One aspartate gives this site its character: in the starting model it pairs with a binder arginine and also takes a hydrogen bond from a binder tryptophan. It belongs to the zinc finger SWIM domain-containing protein 7 homolog (isoform X1) of Oppia nitens, and the binder is a nanobody. The poses and the binding outcomes below are all computed from modelled complexes; none is a measurement.

Target sequence: MTSNCVQQLLEVLIEKIVKNDNKIADEVMENLVALFDTEMIEALELLDSDNVSKIVSNNNCRHIYQVESGEKSKTRPGRYFCLIDANYCSCDHFRKSLSDDSVLFCKHLIACKLSIAINSFKTITKTNEEMNDLWTKHILI
Starting nanobody: EVQLVESGGGLVQAGGSLRLSCVASGIGANVNFLAWYRQPPGNERDWVATIVYDKIYYADSVKGRFTVSRDNAKNTLYLQMNSLEPEDTATYYCWDFLKRIWGQGTLVTVSS

Folding the sequences together gives this model.
């Protein structure tokens, strides 16, 4: 299945969630797991742990999503940043997939898309200067 | 509300076997969308296996050694663990990922 087909199927499933009062029906969950396997279960764990935040600028003109995820060899969670409209994540797994022309949906990006669909995320407000700093450090590198 | 209770944990020697149970109870309880996770001492939770209706998925580290089965009449999910290794030592949890409910866990200790 090509990355374009995977994206199209995910968009259909997300629309079904939104149209079902932002709730995941049994058949939709079955299809999500069939599509993403382990990445789906890990993404759901990130959602369940309240690790997805929407960061908005104080003038409400910009936003980015932050996902906190534990690493086996580290004592504190990593922070990863997602651009939903661009289907982009700052994690190494996602960046490697771009070079392989295999455009994977990492657990962070799946978690962000699902958090929006079920309307379950924290909102954090930052100044424009703080937002510029996040972009420079995590997106434009 | 739905509750999940794990049982069957204990101390077992390497090479041994153990069967865990996860019982779902309460109004609307079922075992259609469950996962087994484990948390080794001092480490993060690791995915072990997932069941979605009749489809079962396993982590590579347990494939061929662990088997998931269920009894819908009893609302019970089982994890049969064979050829246990010390690295399998962990607290094992069942998780209903659709209803977002975790069990309390059952401890498995594998001694060499």
């Amino acid at each position: 299945m090509t990355s374009n087909c995977v994206q199209q199927l995910l968009e259909v499933l997300i629309e079904k969630i939104v149209k079902n009062d932002n709730k995941i029906a049994d058949e939709v969950m079955e299809n999500l797991v069939a599509l993403f396997d382990t990445e789906m279960i890990e993404a759901l764990e990130l959602l369940d742990s309240d690790n997805v935040s929407k960061i908005v600028s104080n003038n409400n003109c910009r936003h980015i999503y932050q996902v906190e995820s534990g690493e086996k060899s580290k004592t504190r969670p990593g922070r990863y940043f997602c651009l939903i409209d661009a289907n982009y994540c700052s994690c190494d797994h996602f960046r490697k997939s771009l070079s392989d022309d295999s455009v994977l949906f990492c657990k962070h990006l799946i978690a962000c898309k699902l958090s929006i669909a079920i309307n379950s995320f924290k909102t954090i407000t930052k100044t424009n200067e703080e937002m510029n700093d996040l972009w420079t450090k995590h997106i434009l590198i | 509300e739905v509750q999940l209770v794990e049982s069957g944990g204990g101390l077992v020697q390497a090479g041994g076997s153990l069967r865990l149970s996860c019982v779902a109870s309460g109004i609307g309880a079922n075992v259609n969308f469950l996962a087994w996770y484990r948390q080794p001492p001092g480490n993060e939770r690791d995915w072990v296996a997932t069941i979605v209706y009749d489809k079962i998925y396993y982590a590579d580290s347990v494939k061929g050694r662990f088997t998931v089965s269920r009894d819908n009449a009893k609302n019970t999910l089982y994890l049969q663990m064979n050829s246990l290794e010390p690295e399998d030592t962990a607290t094992y949890y069942c998780w209903d990922f659709l209803k977002r409910i975790w069990g309390q866990g059952t401890l498995v200790t594998v001694s060499s």

That aspartate is the target's D48, and its binder partners are R100 and W102. Around it lies a mostly helical surface that mixes greasy residues (M29, V33, I41, L44) with acidic ones (D26, E30, E42, E45). In the starting model, binder residues F33, F97 and L98 cover much of the greasy part. Residues are numbered straight along each chain, not by an antibody scheme.

Each round makes one swap in the best design so far. Try to guess the outcome before reading the result.

Round 1: T50M

Would you keep the T50M variant or drop it? Binder residue 50 is in CDR2.

Result: Drop it; predicted binding suffers badly. In the starting design, T50 rests against the target's I41. With methionine there, the model settles on no dependable pose, so there are no new contacts to compare. Methionine is greasy and so is I41, so the contacts don't explain the size of the loss.

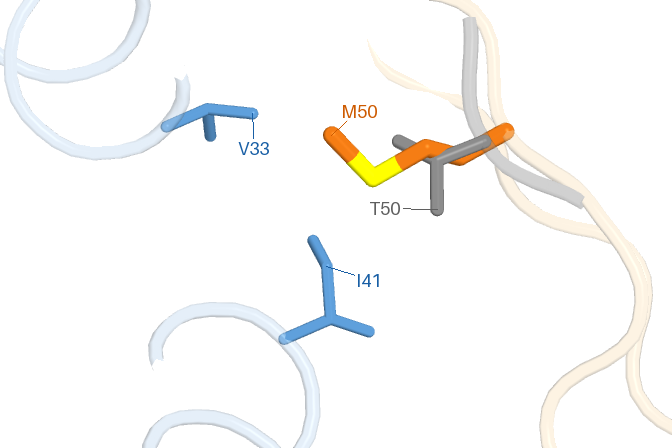
T50M, with the old side chain in gray, the new one in orange and target residues V33 and I41 in blue, the variant laid onto the earlier design's pose. These views use one predicted model apiece and draw its polar contacts as dashes; the text goes by what most predictions agree on, which may be fewer bonds.

Round 2: L98R

Would L98R disrupt binding to the target? Residue 98 is in the binder's CDR3.

Result: Yes, binding is predicted to be disrupted. L98 nestles against the target's I24, D26 and M29. R98 forms a salt bridge with D26 and still touches M29, but its contact with I24 is gone. A likely reason is that a charged side chain is a poorer match than leucine for the greasy part of this patch, and the salt bridge doesn't make up for it.

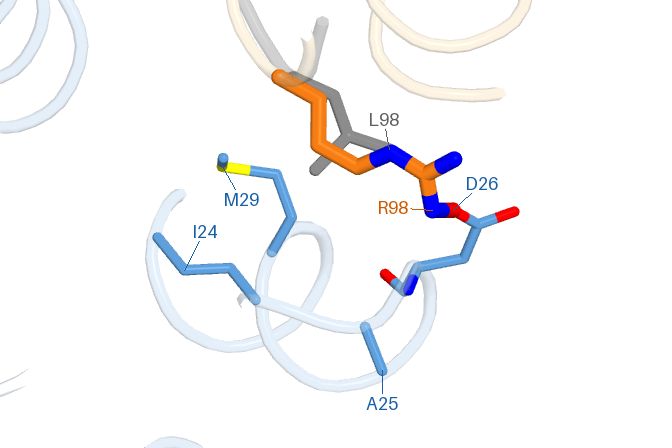
L98R, shown with target residues I24, A25, D26 and M29.

Round 3: V52H

I wonder if you could help me understand the effect of V52H, in CDR2, on how well the binder recognises the target.

Result: Predicted recognition suffers severely. V52 sits against the target's E30 and V33, while the histidine variant gives no pose that can be trusted. Histidine is larger and more polar than valine, which may suit the neighbourhood of V33 less well.

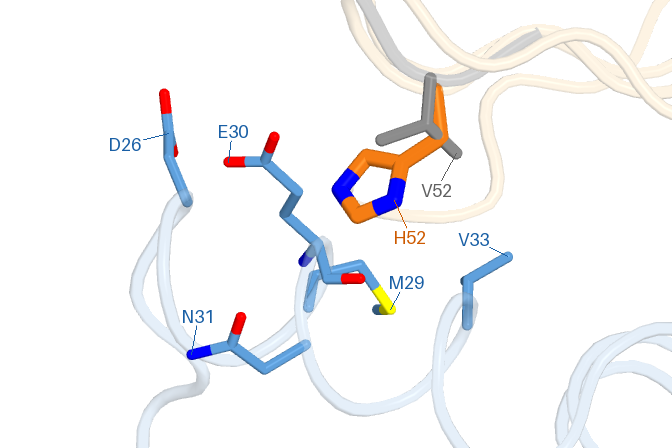
V52H, shown with target residues D26, M29, E30, N31 and V33, the variant laid onto the earlier design's pose.

Round 4: Y53K

Would you keep the Y53K variant or drop it? This is another CDR2 position.

Result: Keep it; binding is predicted to improve. Y53 lies against the target's E30. K53 stays against E30 and adds a salt bridge to it, and the binder's pose shifts as well. The simplest inference is that a positive charge suits an acidic neighbour better than a neutral ring does. Y53K is carried forward, so the best design so far now has K53.

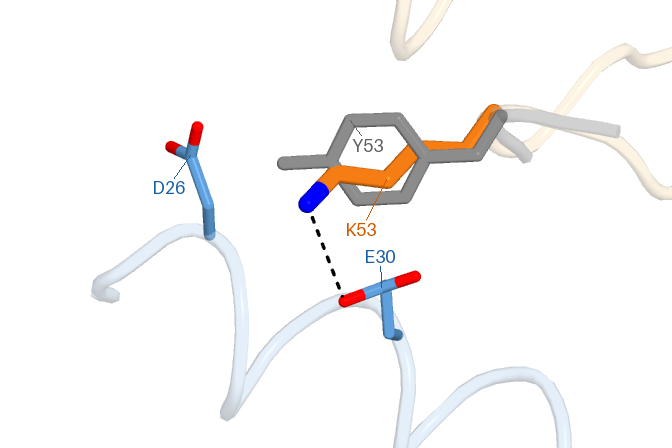
Y53K, shown with target residues D26 and E30.

Round 5: L98Y

Would L98Y disrupt binding to the target? This returns to L98 in CDR3, now with an aromatic side chain that also carries a hydroxyl.

Result: Yes, binding is predicted to be strongly disrupted. Leucine's packing on I24, D26 and M29 gives way to two hydrogen bonds from Y98, one to D26 and one to the backbone of I24. Elsewhere, binder residue Y37 gains contacts with I41 and E45. As with arginine at this position, polar contacts seem a poor trade for leucine's greasy fit.

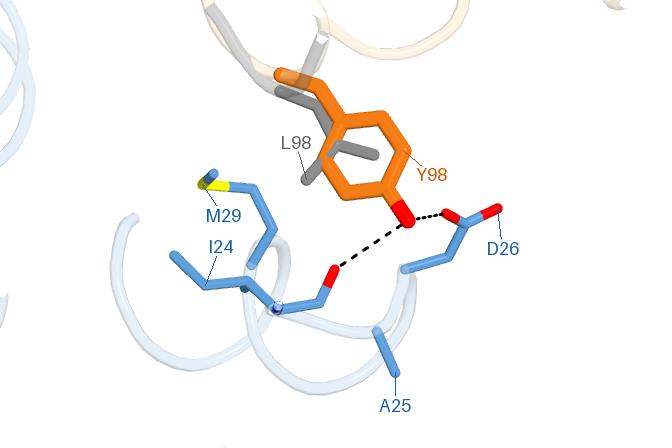
L98Y, shown with target residues I24, A25, D26 and M29.

Round 6: F33Y

I wonder if you could help me understand the effect of F33Y, in CDR1, on how well the binder recognises the target.

Result: Predicted recognition suffers. F33 packs on the target's D26, M29 and E30. Y33 keeps D26 and E30 and gains a hydrogen bond to E30, but loses M29. R100 also picks up a salt bridge with D48, yet the total still falls. The added hydroxyl probably makes the ring less at home beside a greasy methionine.

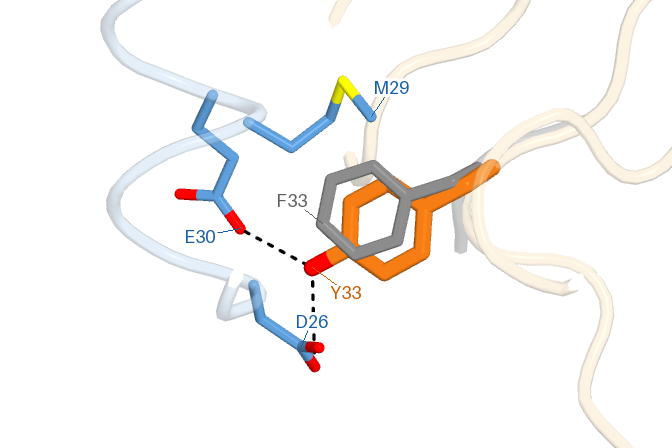
F33Y, shown with target residues D26, M29 and E30.

Round 7: F33K

Would you keep the F33K variant or drop it? With D26 and E30 nearby, a positive charge might look tempting.

Result: Drop it; predicted binding falls a long way. The phenylalanine contacts with D26, M29 and E30 have no reliable replacement, because the lysine variant yields no convincing pose. Lysine lacks the greasy ring, and that loss probably outweighs any attraction to the acids.

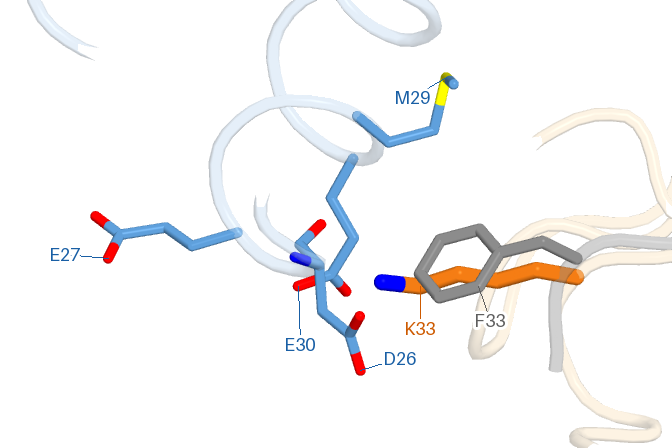
F33K, shown with target residues D26, E27, M29 and E30, the variant laid onto the earlier design's pose.

Round 8: R100Y

Would R100Y disrupt binding to the target? R100 is in CDR3.

Result: Yes, severe disruption is predicted. In the best design so far, R100 only grazes the target's I118 and S120, having lost the salt bridge to D48 seen in the starting model. With Y100 the model finds no pose worth relying on. Losing a positive charge near D48 may matter, but such thin contacts don't account for so large a drop.

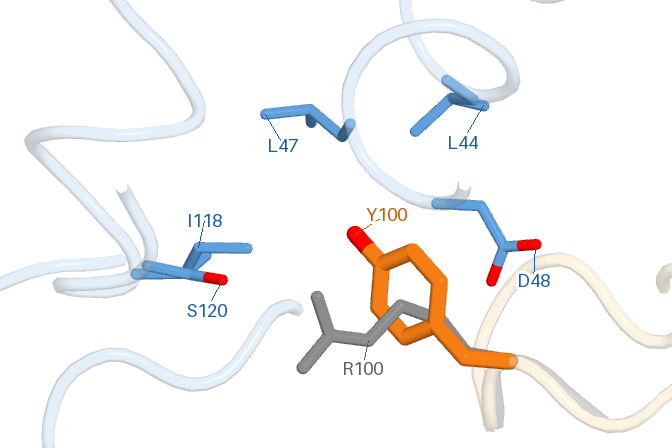
R100Y, shown with target residues L44, L47, D48, I118 and S120, the variant laid onto the earlier design's pose.

Round 9: K53S

I wonder if you could help me understand the effect of K53S on how well the binder recognises the target. The swap replaces the lysine brought in earlier with a small, neutral side chain.

Result: Predicted recognition suffers. K53 both touches E30 and forms a salt bridge with it. S53 still touches E30 and makes a hydrogen bond, but it carries no charge. This fits the idea that the charge is what lysine contributes here.

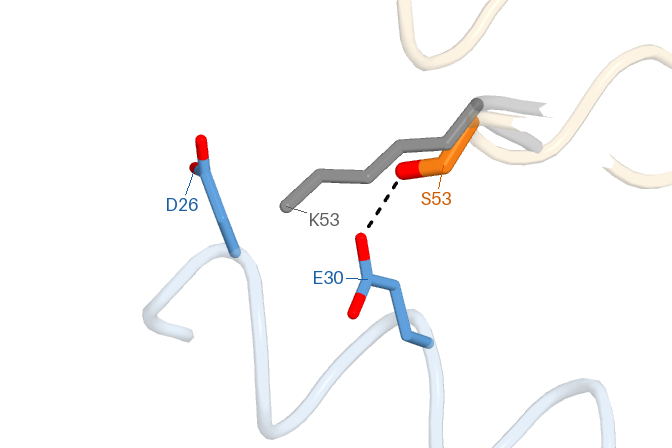
K53S, shown with target residues D26 and E30.

Round 10: R100N

Would you keep the R100N variant or drop it? Asparagine is polar but uncharged.

Result: Drop it; a large loss of binding is predicted. N100 makes a hydrogen bond to D48, where R100 had only brushed I118 and S120, and the pose shifts. On contacts alone this might pass for a gain. The common thread with tyrosine at this position is the missing positive charge, which is a plausible reason but not a proven one.

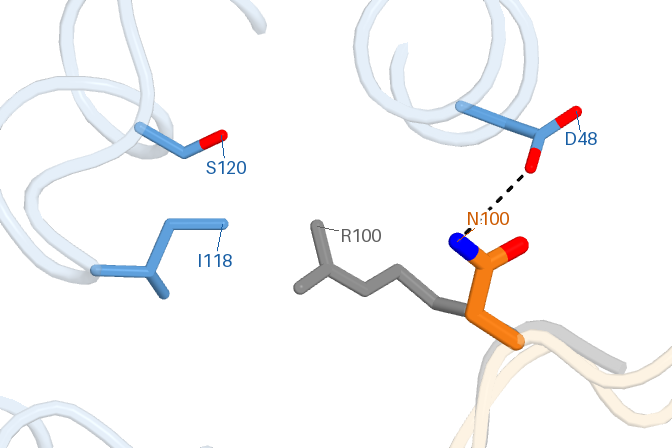
R100N, shown with target residues D48, I118 and S120.

Round 11: F97M

Would F97M disrupt binding to the target? F97 is in CDR3.

Result: Yes, binding is predicted to be disrupted. F97 and M97 pack on the same two target residues, M29 and L44, so the list of contacts doesn't separate them. What differs is the side chain: methionine is greasy but has no aromatic ring, and the flat ring may fill this spot better.

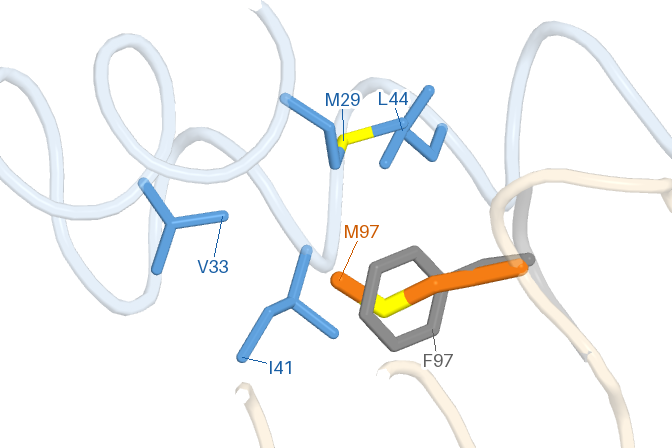
F97M, shown with target residues M29, V33, I41 and L44.

Round 12: T50L

I wonder if you could help me understand the effect of T50L on how well the binder recognises the target.

Result: Predicted recognition looks essentially the same, so T50 stays. L50 packs on I41 just as threonine does. Y37 gains a hydrogen bond to E45 and W95 gains contact with I41, without any overall benefit. Leucine, it seems, adds little reach beyond the contact threonine already has.

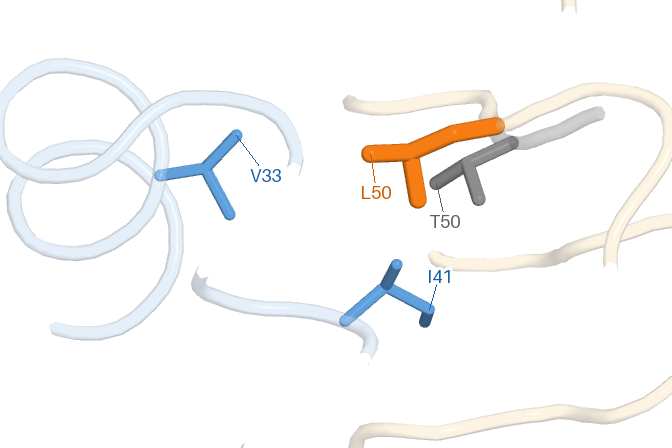
T50L, shown with target residues V33 and I41.

Round 13: T50W

Would you keep the T50W variant or drop it? This puts the largest natural side chain at the same CDR2 position.

Result: Keep it; binding is predicted to improve. T50 touches only I41, while W50 covers T38, I41 and E42. The pose shifts: K55 forms a salt bridge with D37, Y37 a hydrogen bond to E45, and F97 reaches V33. In exchange, F33 lets go of D26 and M29, and V52 of V33. The broad aromatic surface is a likely source of the gain. T50W is carried forward alongside Y53K.

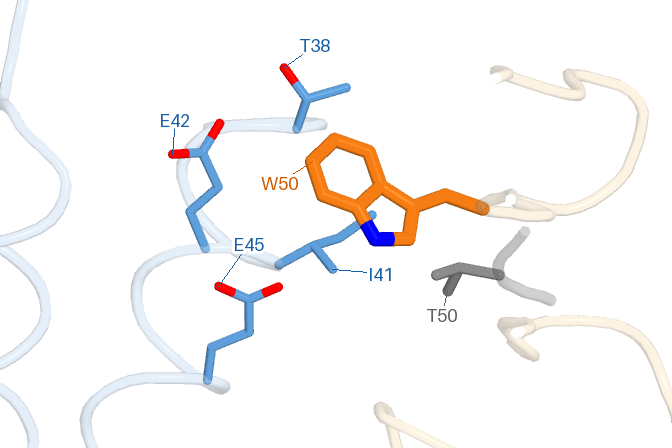
T50W, shown with target residues T38, I41, E42 and E45.

Round 14: N32R

Would N32R disrupt binding to the target? N32, in CDR1, has no steady contact with the target.

Result: Yes, binding is predicted to be disrupted. R32 does gain a salt bridge with E30, and W102 now packs on D48. But W95 loses its hydrogen bond to D48, R100 loses its salt bridge there, and F97 loses V33. The new charge pair probably doesn't repay what goes missing around D48.

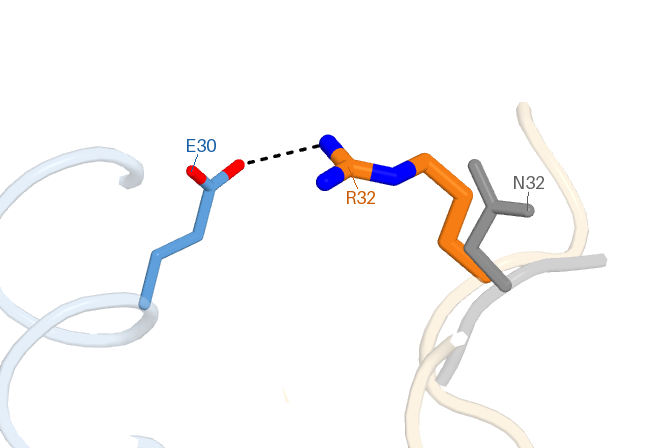
N32R, shown with target residue E30.

Round 15: V52G

I wonder if you could help me understand the effect of V52G on how well the binder recognises the target. By now V52 makes only light contact with V33, D37 and I41.

Result: Predicted recognition suffers heavily. The glycine variant gives no pose to trust. Glycine has no side chain and makes the chain more flexible, which may cost more here than the few lost contacts suggest.

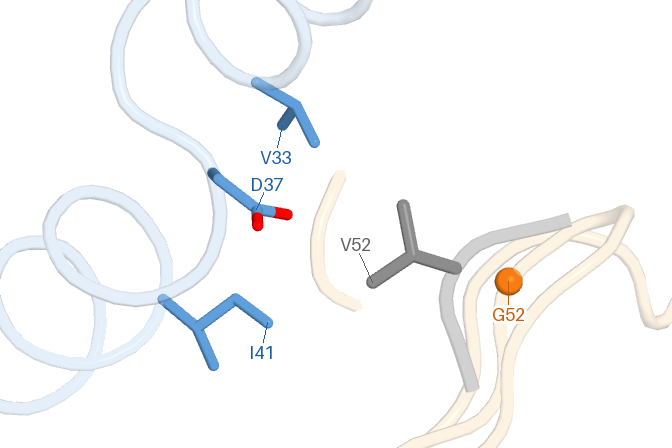
V52G, shown with target residues V33, D37 and I41, the variant laid onto the earlier design's pose.

Round 16: Y57L

Would you keep the Y57L variant or drop it? Y57 is at the far end of CDR2.

Result: Drop it; predicted binding falls sharply. Y57 makes a hydrogen bond to the target's D37 and packs on T38. Leucine's side chain cannot hydrogen-bond, and the model offers no firm pose for it. Losing the link to D37 is a reasonable explanation.

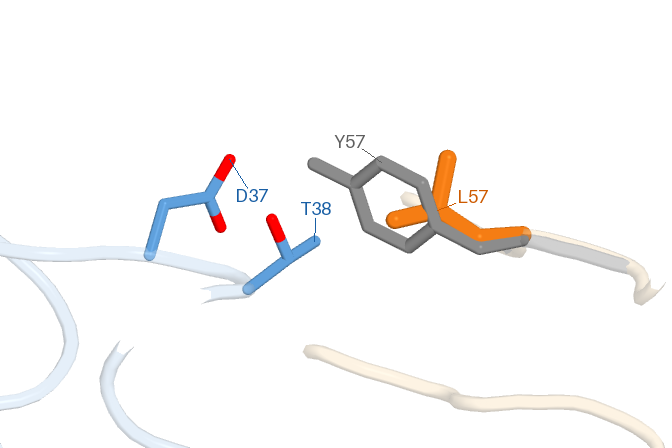
Y57L, shown with target residues D37 and T38, the variant laid onto the earlier design's pose.

Round 17: F33I

Would F33I disrupt binding to the target? Isoleucine is greasy like phenylalanine, but has no ring.

Result: Yes, strong disruption is predicted. F33 packs on E30 and V33; I33 turns to D26 and M29 as the pose shifts. N30 gains a hydrogen bond to D26, but W50 gives up T38 and E42 for L44, and W95 loses L44. Greasiness alone doesn't seem to be enough here; the aromatic ring appears to matter too.

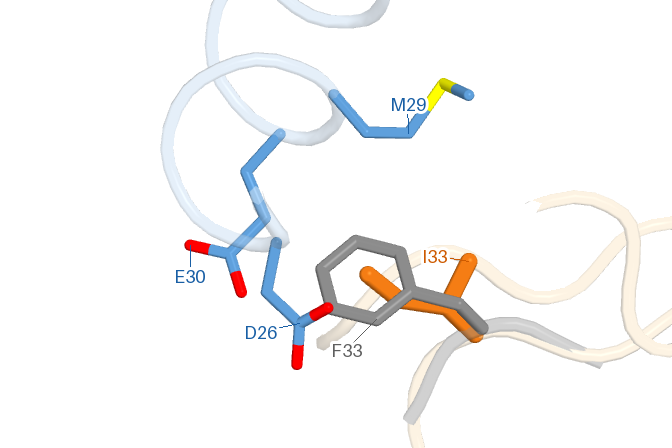
F33I, shown with target residues D26, M29 and E30, the old binder laid onto the new pose.

Round 18: W50S

I wonder if you could help me understand the effect of W50S on how well the binder recognises the target. It swaps the tryptophan gained earlier for a small polar residue.

Result: Predicted recognition suffers. S50 keeps I41 but loses T38 and E42, and the pose shifts. The links from K55 and Y57 to D37 and from Y37 to E45 disappear, although F33 regains D26 and M29 and W47 regains T38. Serine is probably too small to cover what tryptophan covers.

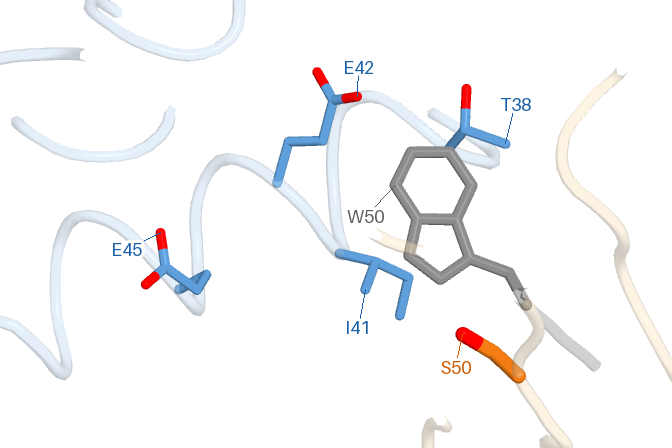
W50S, shown with target residues T38, I41, E42 and E45.

The best design overall is the starting nanobody with Y53K/T50W, and its binding is predicted to be far better than the start's.

Final design: EVQLVESGGGLVQAGGSLRLSCVASGIGANVNFLAWYRQPPGNERDWVAWIVKDKIYYADSVKGRFTVSRDNAKNTLYLQMNSLEPEDTATYYCWDFLKRIWGQGTLVTVSS

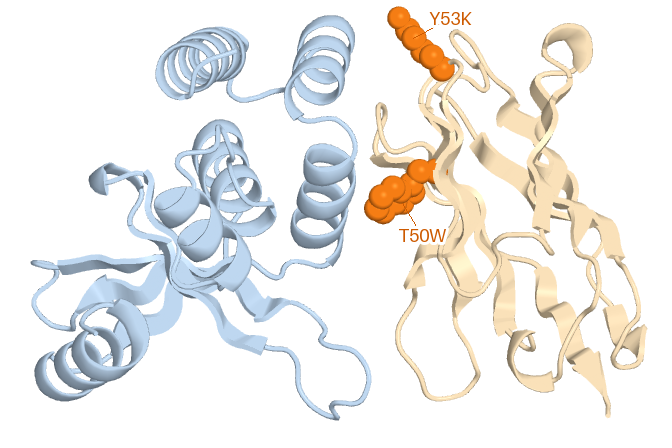
The whole final complex, with the target in pale blue, the binder in pale orange and the side chains that differ from the start as orange spheres.

What this target wants from a binder

The predictions favor aromatic side chains over the greasy helical surface. Position 33 wants phenylalanine: tyrosine, lysine and isoleucine all do worse. Position 97 prefers phenylalanine to methionine. Position 50 gains from tryptophan, which spans T38, I41 and E42; leucine there changes nothing and methionine does great harm, so size or greasiness alone is no guide.

Leucine suits position 98, where arginine and tyrosine win polar contacts but lose ground. Valine suits position 52, where neither histidine nor glycine is tolerated. Y57 is worth keeping for its contacts with D37 and T38, though only leucine was tried in its place.

The acidic residues reward positive charge in the right places. R100 should stay, since both neutral replacements fare far worse, and the final model pairs it with D48. Lysine at 53 beats both tyrosine and serine, although the final model no longer shows it among the main contacts, so its role there is less certain. K55 with D37 and K99 with D26 also form salt bridges in that model, but neither was varied.

What to avoid is trading a good greasy fit for a single new polar contact, or adding charge wherever an acid lies within reach. L98R and N32R each gain a salt bridge, and both are predicted to bind less well.